The target was a type II toxin-antitoxin system RelE/ParE family toxin from Bacteroidota.

Target sequence: MKNFGIRIDPMAIADIQKITIWYNQKQKMLGKSFQDTTIKQISKLAKAPNSYAIHYNEIRCMLVKKFPYMVHFYINEKLGFVEVLAVISTHRSPKIWEVKTERN

Starting nanobody (VHH), numbered sequentially along the chain: QLQLVESGGGLVQAGGSMRLSCAASGTIFIKVNGWHRQAPGKQRELVARIDGGSTKYDDSVKGRFTISRDNTKNTVYLQMNSLKVEDTAVYYCAAALVTASGSYVDFAYWGQGTQVTVSS

All structures and outcomes here were predicted by computation, not measured in an assay.

After p.Phe29Met in CDR1 and p.Ala100Arg in CDR3, the binder was predicted to hold the target more loosely than its parent, the starting design. An aromatic ring had become a flexible chain, and a methyl group had become a long, positively charged side chain. Neither design could be placed reliably on the target, so no contacts explained the decline.

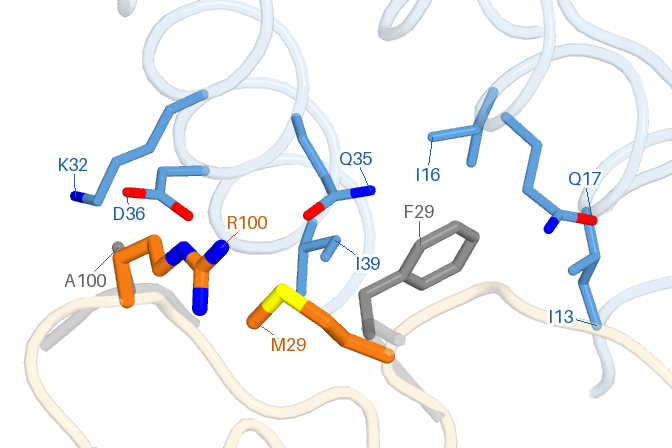
The binder's p.Phe29Met and p.Ala100Arg, with old side chains in gray, new ones in orange, and target residues including Ile13, Gln35 and Asp36 in blue. Each close-up shows one of several predicted models, with close polar atoms joined by dashes; the discussion ignores those that don't recur across predictions.

Predicted binding after p.Ala100Gly and p.Val105Ile deteriorated. These CDR3 substitutions allowed more backbone freedom at one position and added a carbon at the other. The binding geometry was again uncertain, leaving the cause open, and the starting design remained the parent.

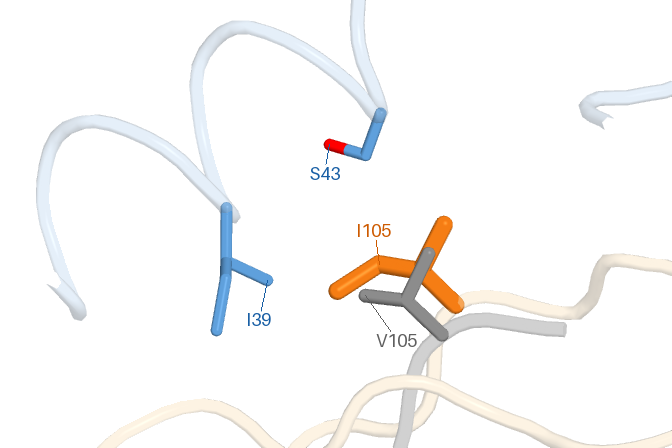
The binder's p.Val105Ile beside target residues Ile39 and Ser43.

Pairing p.Val105Ile with p.Phe107Asn, also in CDR3, greatly helped predicted binding. Unlike its parent, this candidate took up a credible position on the target. Its Ile105 rested against the target's strand residue Ile6 and helix residues Ile39, Ile42 and Ser43, a mostly nonpolar patch suited to a branched hydrocarbon. The smaller, polar Asn107 only grazed target Ile6. Since Ile105 had also appeared in the previous candidate, its partner substitution evidently mattered, though neither was tested alone. Both were carried into the new parent.

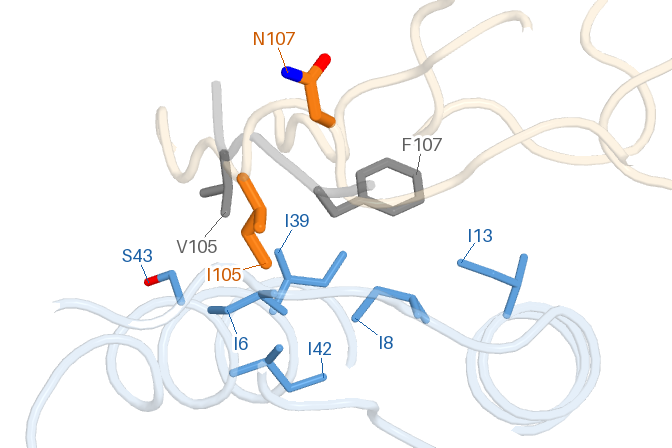
The binder's p.Val105Ile and p.Phe107Asn with target residues Ile6, Ile8, Ile13, Ile39, Ile42 and Ser43.

With p.Phe29Tyr in CDR1 and p.Thr99Ala in CDR3, the modelled grip was far looser than the parent's. The binder's Phe29 had bridged two helical stretches of the target, meeting Ile13, Ile16 and Gln17 on one and Gln35 and Ile39 on the other. Tyr29 merely brushed Gln35, perhaps because its hydroxyl was costly to bury among isoleucines. Ala99 kept threonine's contacts with target Asp36 and Ile39. Elsewhere, binder Ala108 gained packing against target Ile8, while framework Arg44 approached target Arg7, bringing two positive charges together.

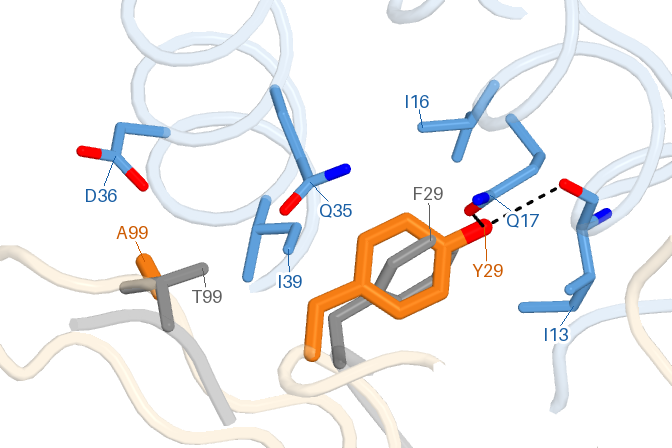
The binder's p.Phe29Tyr and p.Thr99Ala with target residues Ile13, Ile16, Gln17, Gln35, Asp36 and Ile39.

Computed binding after p.Ile28Phe in CDR1 and the reversion p.Asn107Phe deteriorated sharply. Locally, both looked attractive. Ile28 had made no lasting contact, whereas Phe28 lay against target Gln17, Thr20, Ile21 and Gln35 and formed a backbone hydrogen bond to Gln17. Phe107 reached target Ile6, Ile8 and Ile13, where asparagine had scarcely met Ile6. Yet although CDR3 gained backbone hydrogen bonds, its Leu97, Thr99 and Ser103 lost their respective contacts with target Ile13, Asp36 and Lys40. One possible reading is that the restored ring displaced the rest of the loop.

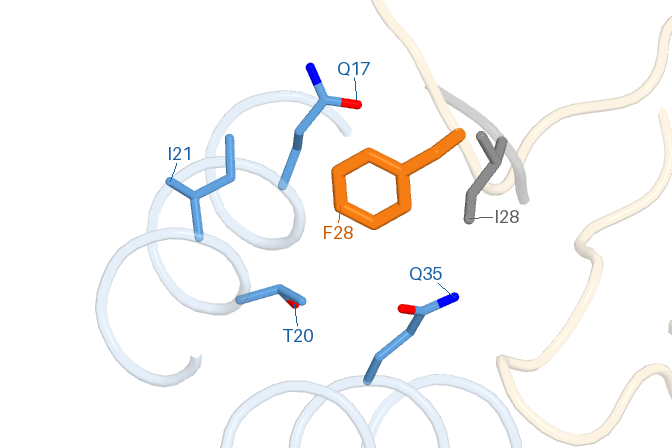
The binder's p.Ile28Phe near target residues Gln17, Thr20, Ile21 and Gln35.

Together, p.Ile30Leu in CDR1 and p.Thr99Gln strongly hindered predicted binding. Leu30 touched target Ile13 just as isoleucine had. The longer Gln99 exchanged threonine's contacts with target Asp36 and Ile39 for Lys40, which binder Ser103 no longer reached. A short, branched side chain may have fitted this part of the helix better, although the altered shape at position 30 could also have contributed.

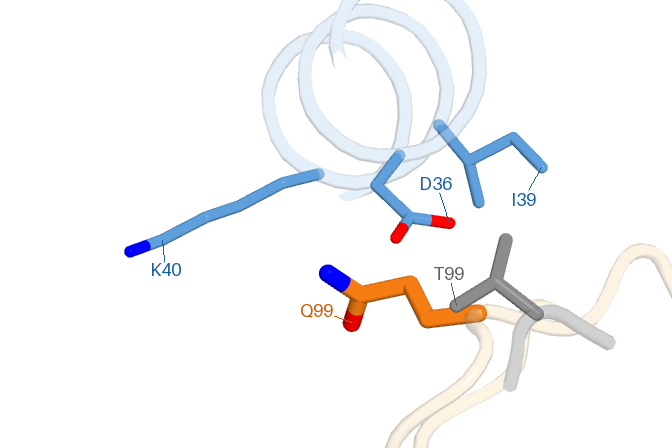
The binder's p.Thr99Gln with target residues Asp36, Ile39 and Lys40.

After p.Phe29Tyr and the CDR3 substitution p.Ser103Val, the binder was expected to hold on more loosely than the parent. This time Tyr29 hydrogen-bonded to target Gln35 and leaned against it, but the rest of phenylalanine's packing was gone. Val103 kept serine's contact with target Lys40 and added Ile39, while binder Ile105 lost Ile39 and Thr99 lost target Asp36. The new hydrogen bond apparently did not make up for the lost packing.

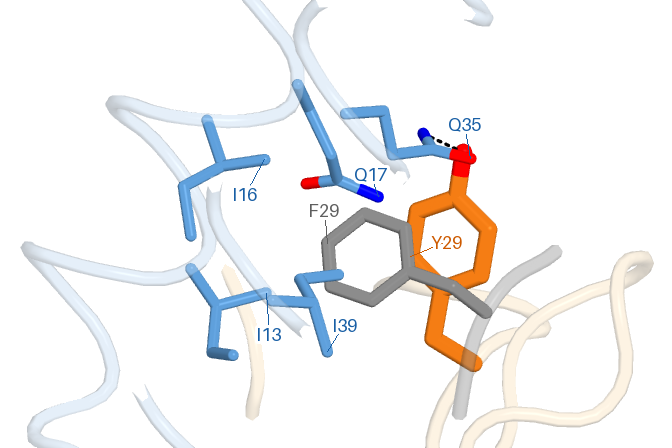
The binder's p.Phe29Tyr with target residues Ile13, Ile16, Gln17, Gln35 and Ile39.

Modelled binding after p.Thr99Ser and p.Ile105Tyr fell steeply. Ser99 gained a hydrogen bond to target Asp36 but gave up Ile39. Tyr105 lay against target Ile39, Lys40 and Ser43, without isoleucine's reach to Ile6 and Ile42. The whole binder shifted, making new framework contacts with target Pro10 and Phe81 and losing the hydrogen bond between the backbones of binder Ala108 and target Ile8. Tyrosine may have been too bulky for the space isoleucine had occupied.

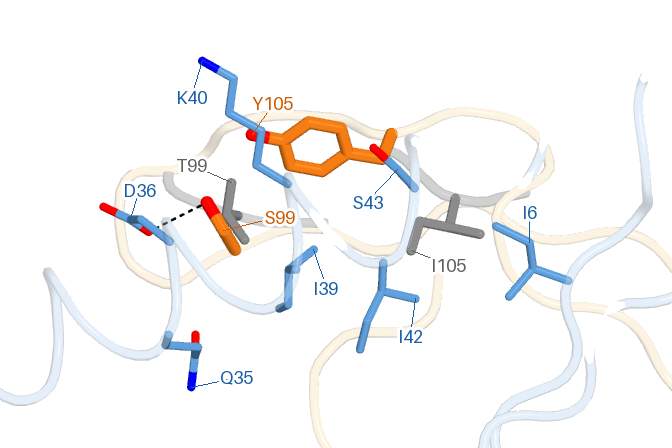
The binder's p.Ile105Tyr and p.Thr99Ser among target residues including Ile6, Asp36, Ile39, Ile42 and Ser43.

For this binder, p.Thr27Asn in CDR1 with p.Ser103Asp hindered predicted binding. Position 27 only skimmed target Gln17 before and after, and Asp103 stayed against target Lys40 as serine had. A negative charge beside lysine might seem useful, but a carboxylate pays a price for shedding water, and no salt bridge appeared. The contacts did not explain this result.

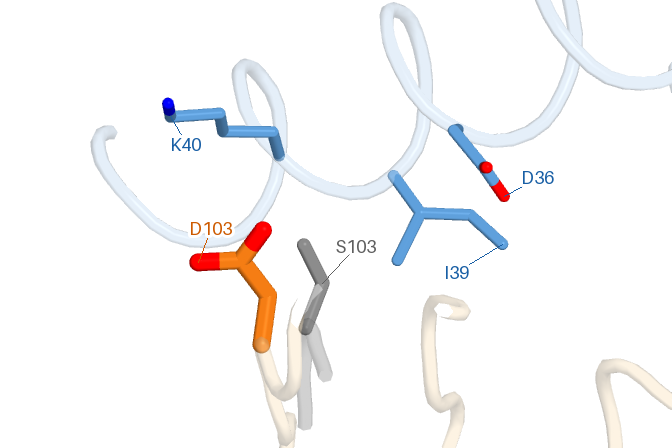
The binder's p.Ser103Asp beside target residues Asp36, Ile39 and Lys40.

A candidate carrying p.Phe29Arg and, in CDR3, p.Tyr109Met had a looser predicted hold than the parent. Arg29 kept only a glancing contact with target Gln35, consistent with a charged group avoiding the largely nonpolar site of Phe29. Met109 retained tyrosine's contact with target Ile13 but lost Pro10, a residue whose ring often sits well against aromatics. The binder's Ile28 picked up target Ile16 and Gln35, apparently without compensating.

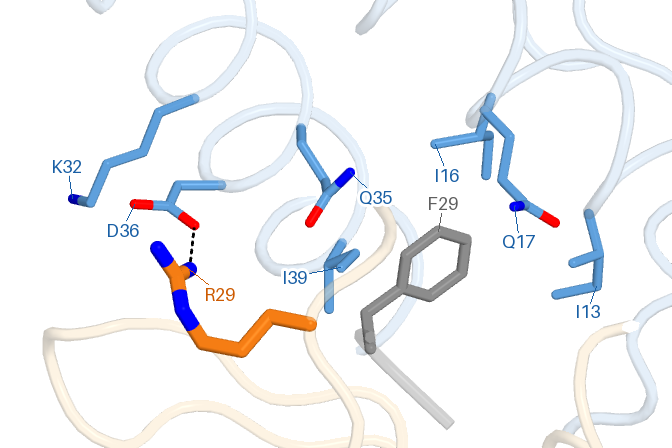
The binder's p.Phe29Arg with target residues including Ile13, Ile16, Gln35 and Ile39.

Computed binding after p.Phe29Asn and p.Ser103Asp worsened. The small, polar Asn29 hardly reached target Gln35 and lost phenylalanine's other partners, while Asp103 again stayed on target Lys40. Binder Ile28 settled against target Ile16 and Gln17, and Leu2 made a backbone hydrogen bond to Gln17. Once more, the neighbours seemed unable to stand in for the ring.

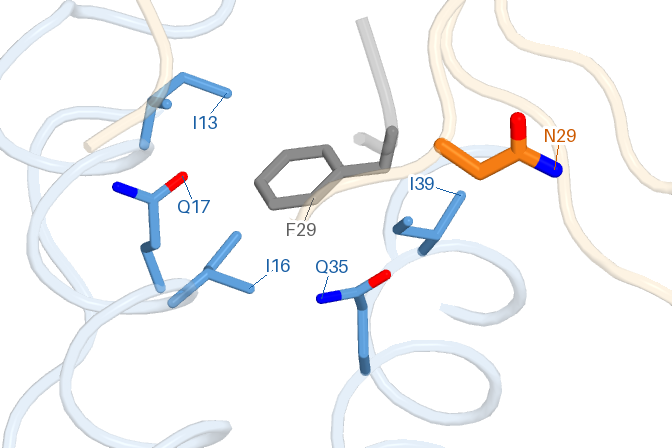
The binder's p.Phe29Asn with target residues Ile13, Ile16, Gln17, Gln35 and Ile39.

Combining p.Thr27Gln with p.Ser103Gln hindered modelled binding. Despite its extra length, Gln27 remained at the fringe of target Gln17. Gln103 added target Ile39 to the existing Lys40 contact, and binder Ser101 gained a hydrogen bond to target Asp36. However, binder Thr99 lost its packing on Asp36, and framework Arg44 drew close to target Arg7. As with valine, a larger residue at 103 may have unsettled the surrounding loop.

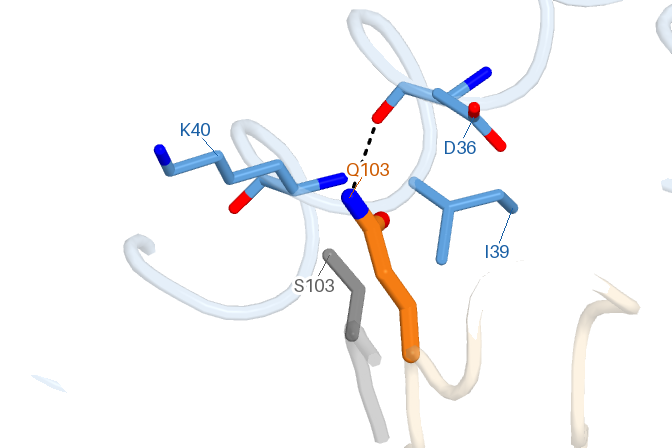
The binder's p.Ser103Gln beside target residues Asp36, Ile39 and Lys40.

After p.Ile28Phe and p.Ile30Val, the binder was predicted to hold the target more tightly than the parent did. Where Ile28 had lacked a steady partner, Phe28 covered Gln17, Thr20 and Ile21 along the target helix and made a backbone hydrogen bond to Gln17. The smaller Val30 preserved the contact with target Ile13. The added aromatic surface was a plausible source of the gain, though valine's share could not be separated. The result also cast suspicion on Phe107 in the earlier candidate containing Phe28. Both substitutions joined the parent.

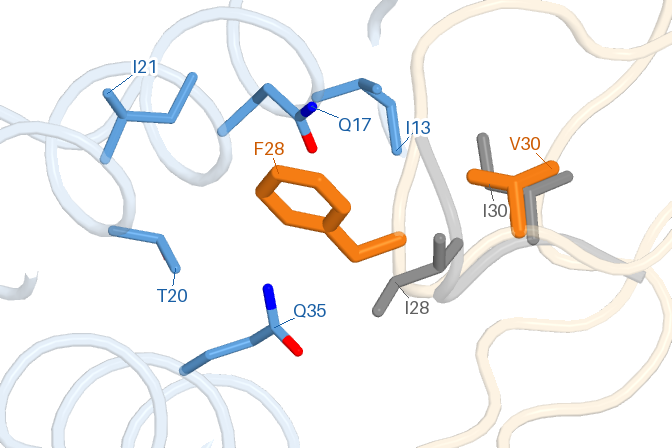
The binder's p.Ile28Phe and p.Ile30Val with target residues Ile13, Gln17, Thr20, Ile21 and Gln35.

Predicted binding after p.Phe28Gln and p.Phe29Tyr deteriorated greatly against this new parent. The adjacent phenylalanines had covered a target surface that included Ile13, Ile16, Ile21 and Ile39, and both replacements were more polar. A poorer match to those isoleucines was a reasonable inference, but the candidate's placement was too uncertain to reveal its contacts.

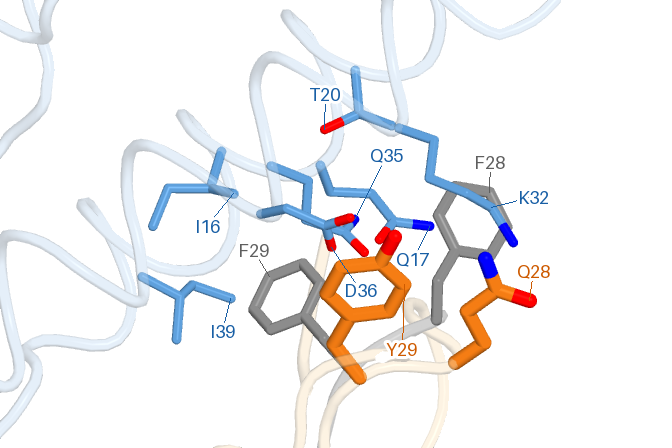
The binder's p.Phe28Gln and p.Phe29Tyr, laid onto the parent's pose, with target residues including Ile16, Gln17, Thr20 and Gln35.

In CDR3, p.Ser101Lys with p.Ala108Glu severely hindered computed binding. In the parent, Ser101 had rested on target Asp36, and Ala108 had shared a backbone hydrogen bond with target Ile8. The new charges might have seemed complementary to the target's Asp36 and Arg7, yet no dependable arrangement of the complex emerged. Long, charged side chains may not have fitted where small ones had allowed a close approach.

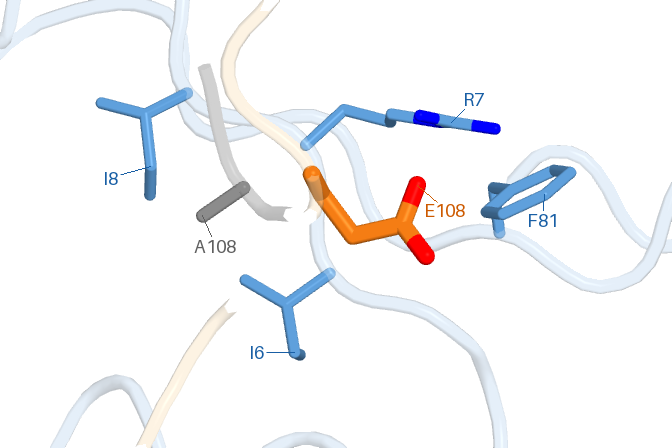
The binder's p.Ala108Glu, laid onto the parent's pose, with target residues Ile6, Arg7, Ile8 and Phe81.

With p.Leu97Asn and p.Ala108Ser, both in CDR3, the expected hold was far looser than the parent's. Leu97 had nestled among target Ile8, Ile13 and Ile39, where the strand and both helices came together. Asparagine is similar in size, but its amide would probably find few hydrogen-bond partners there. Serine added a hydroxyl beside the backbone link to target Ile8. This candidate could not be positioned with confidence, so neither substitution could be singled out.

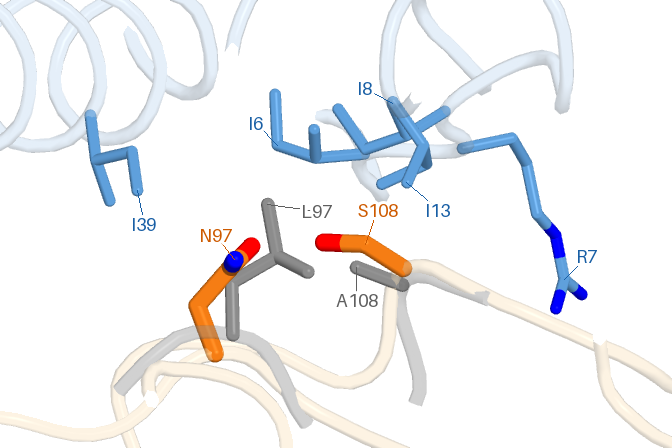
The binder's p.Leu97Asn and p.Ala108Ser, laid onto the parent's pose, with target residues Ile6, Arg7, Ile8, Ile13 and Ile39.

The best design overall carried p.Ile28Phe, p.Ile30Val, p.Val105Ile and p.Phe107Asn. It was predicted to bind far better than the starting nanobody, with moderate confidence in the modelled interface.

Final sequence: QLQLVESGGGLVQAGGSMRLSCAASGTFFVKVNGWHRQAPGKQRELVARIDGGSTKYDDSVKGRFTISRDNTKNTVYLQMNSLKVEDTAVYYCAAALVTASGSYIDNAYWGQGTQVTVSS

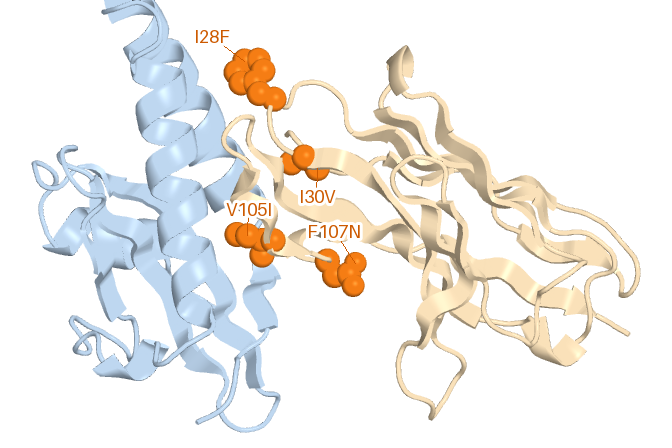
The whole final complex, with the target in pale blue, the binder in pale orange and the side chains that differ from the start as orange spheres.

The predictions favored a binder that covered this target's isoleucine-rich face with well-fitted nonpolar side chains, although paired substitutions left each individual preference an inference. In CDR1, that meant Phe29 between the two helices, Phe28 along target Gln17, Thr20 and Ile21, and a compact Val30 on target Ile13. In CDR3, it meant aliphatic Leu97 and Ile105 spanning strand and helix, and aromatic Tyr109 against target Pro10 and Ile13. Smaller residues completed the favored loop: Thr99, Ser101 and Ser103 along the target's Asp36 to Lys40 stretch, Asn107 in place of a bulky ring, and Ala108 with its backbone bonded to target Ile8.

The predictions disfavored every candidate that replaced the binder's Phe29, even with tyrosine, along with those that altered Thr99, enlarged Ser103, put tyrosine at 105, or added polarity or charge at 97, 101 or 108. They gave little reason to pursue an extra hydrogen bond or an apparent charge match at the expense of the packing already in place.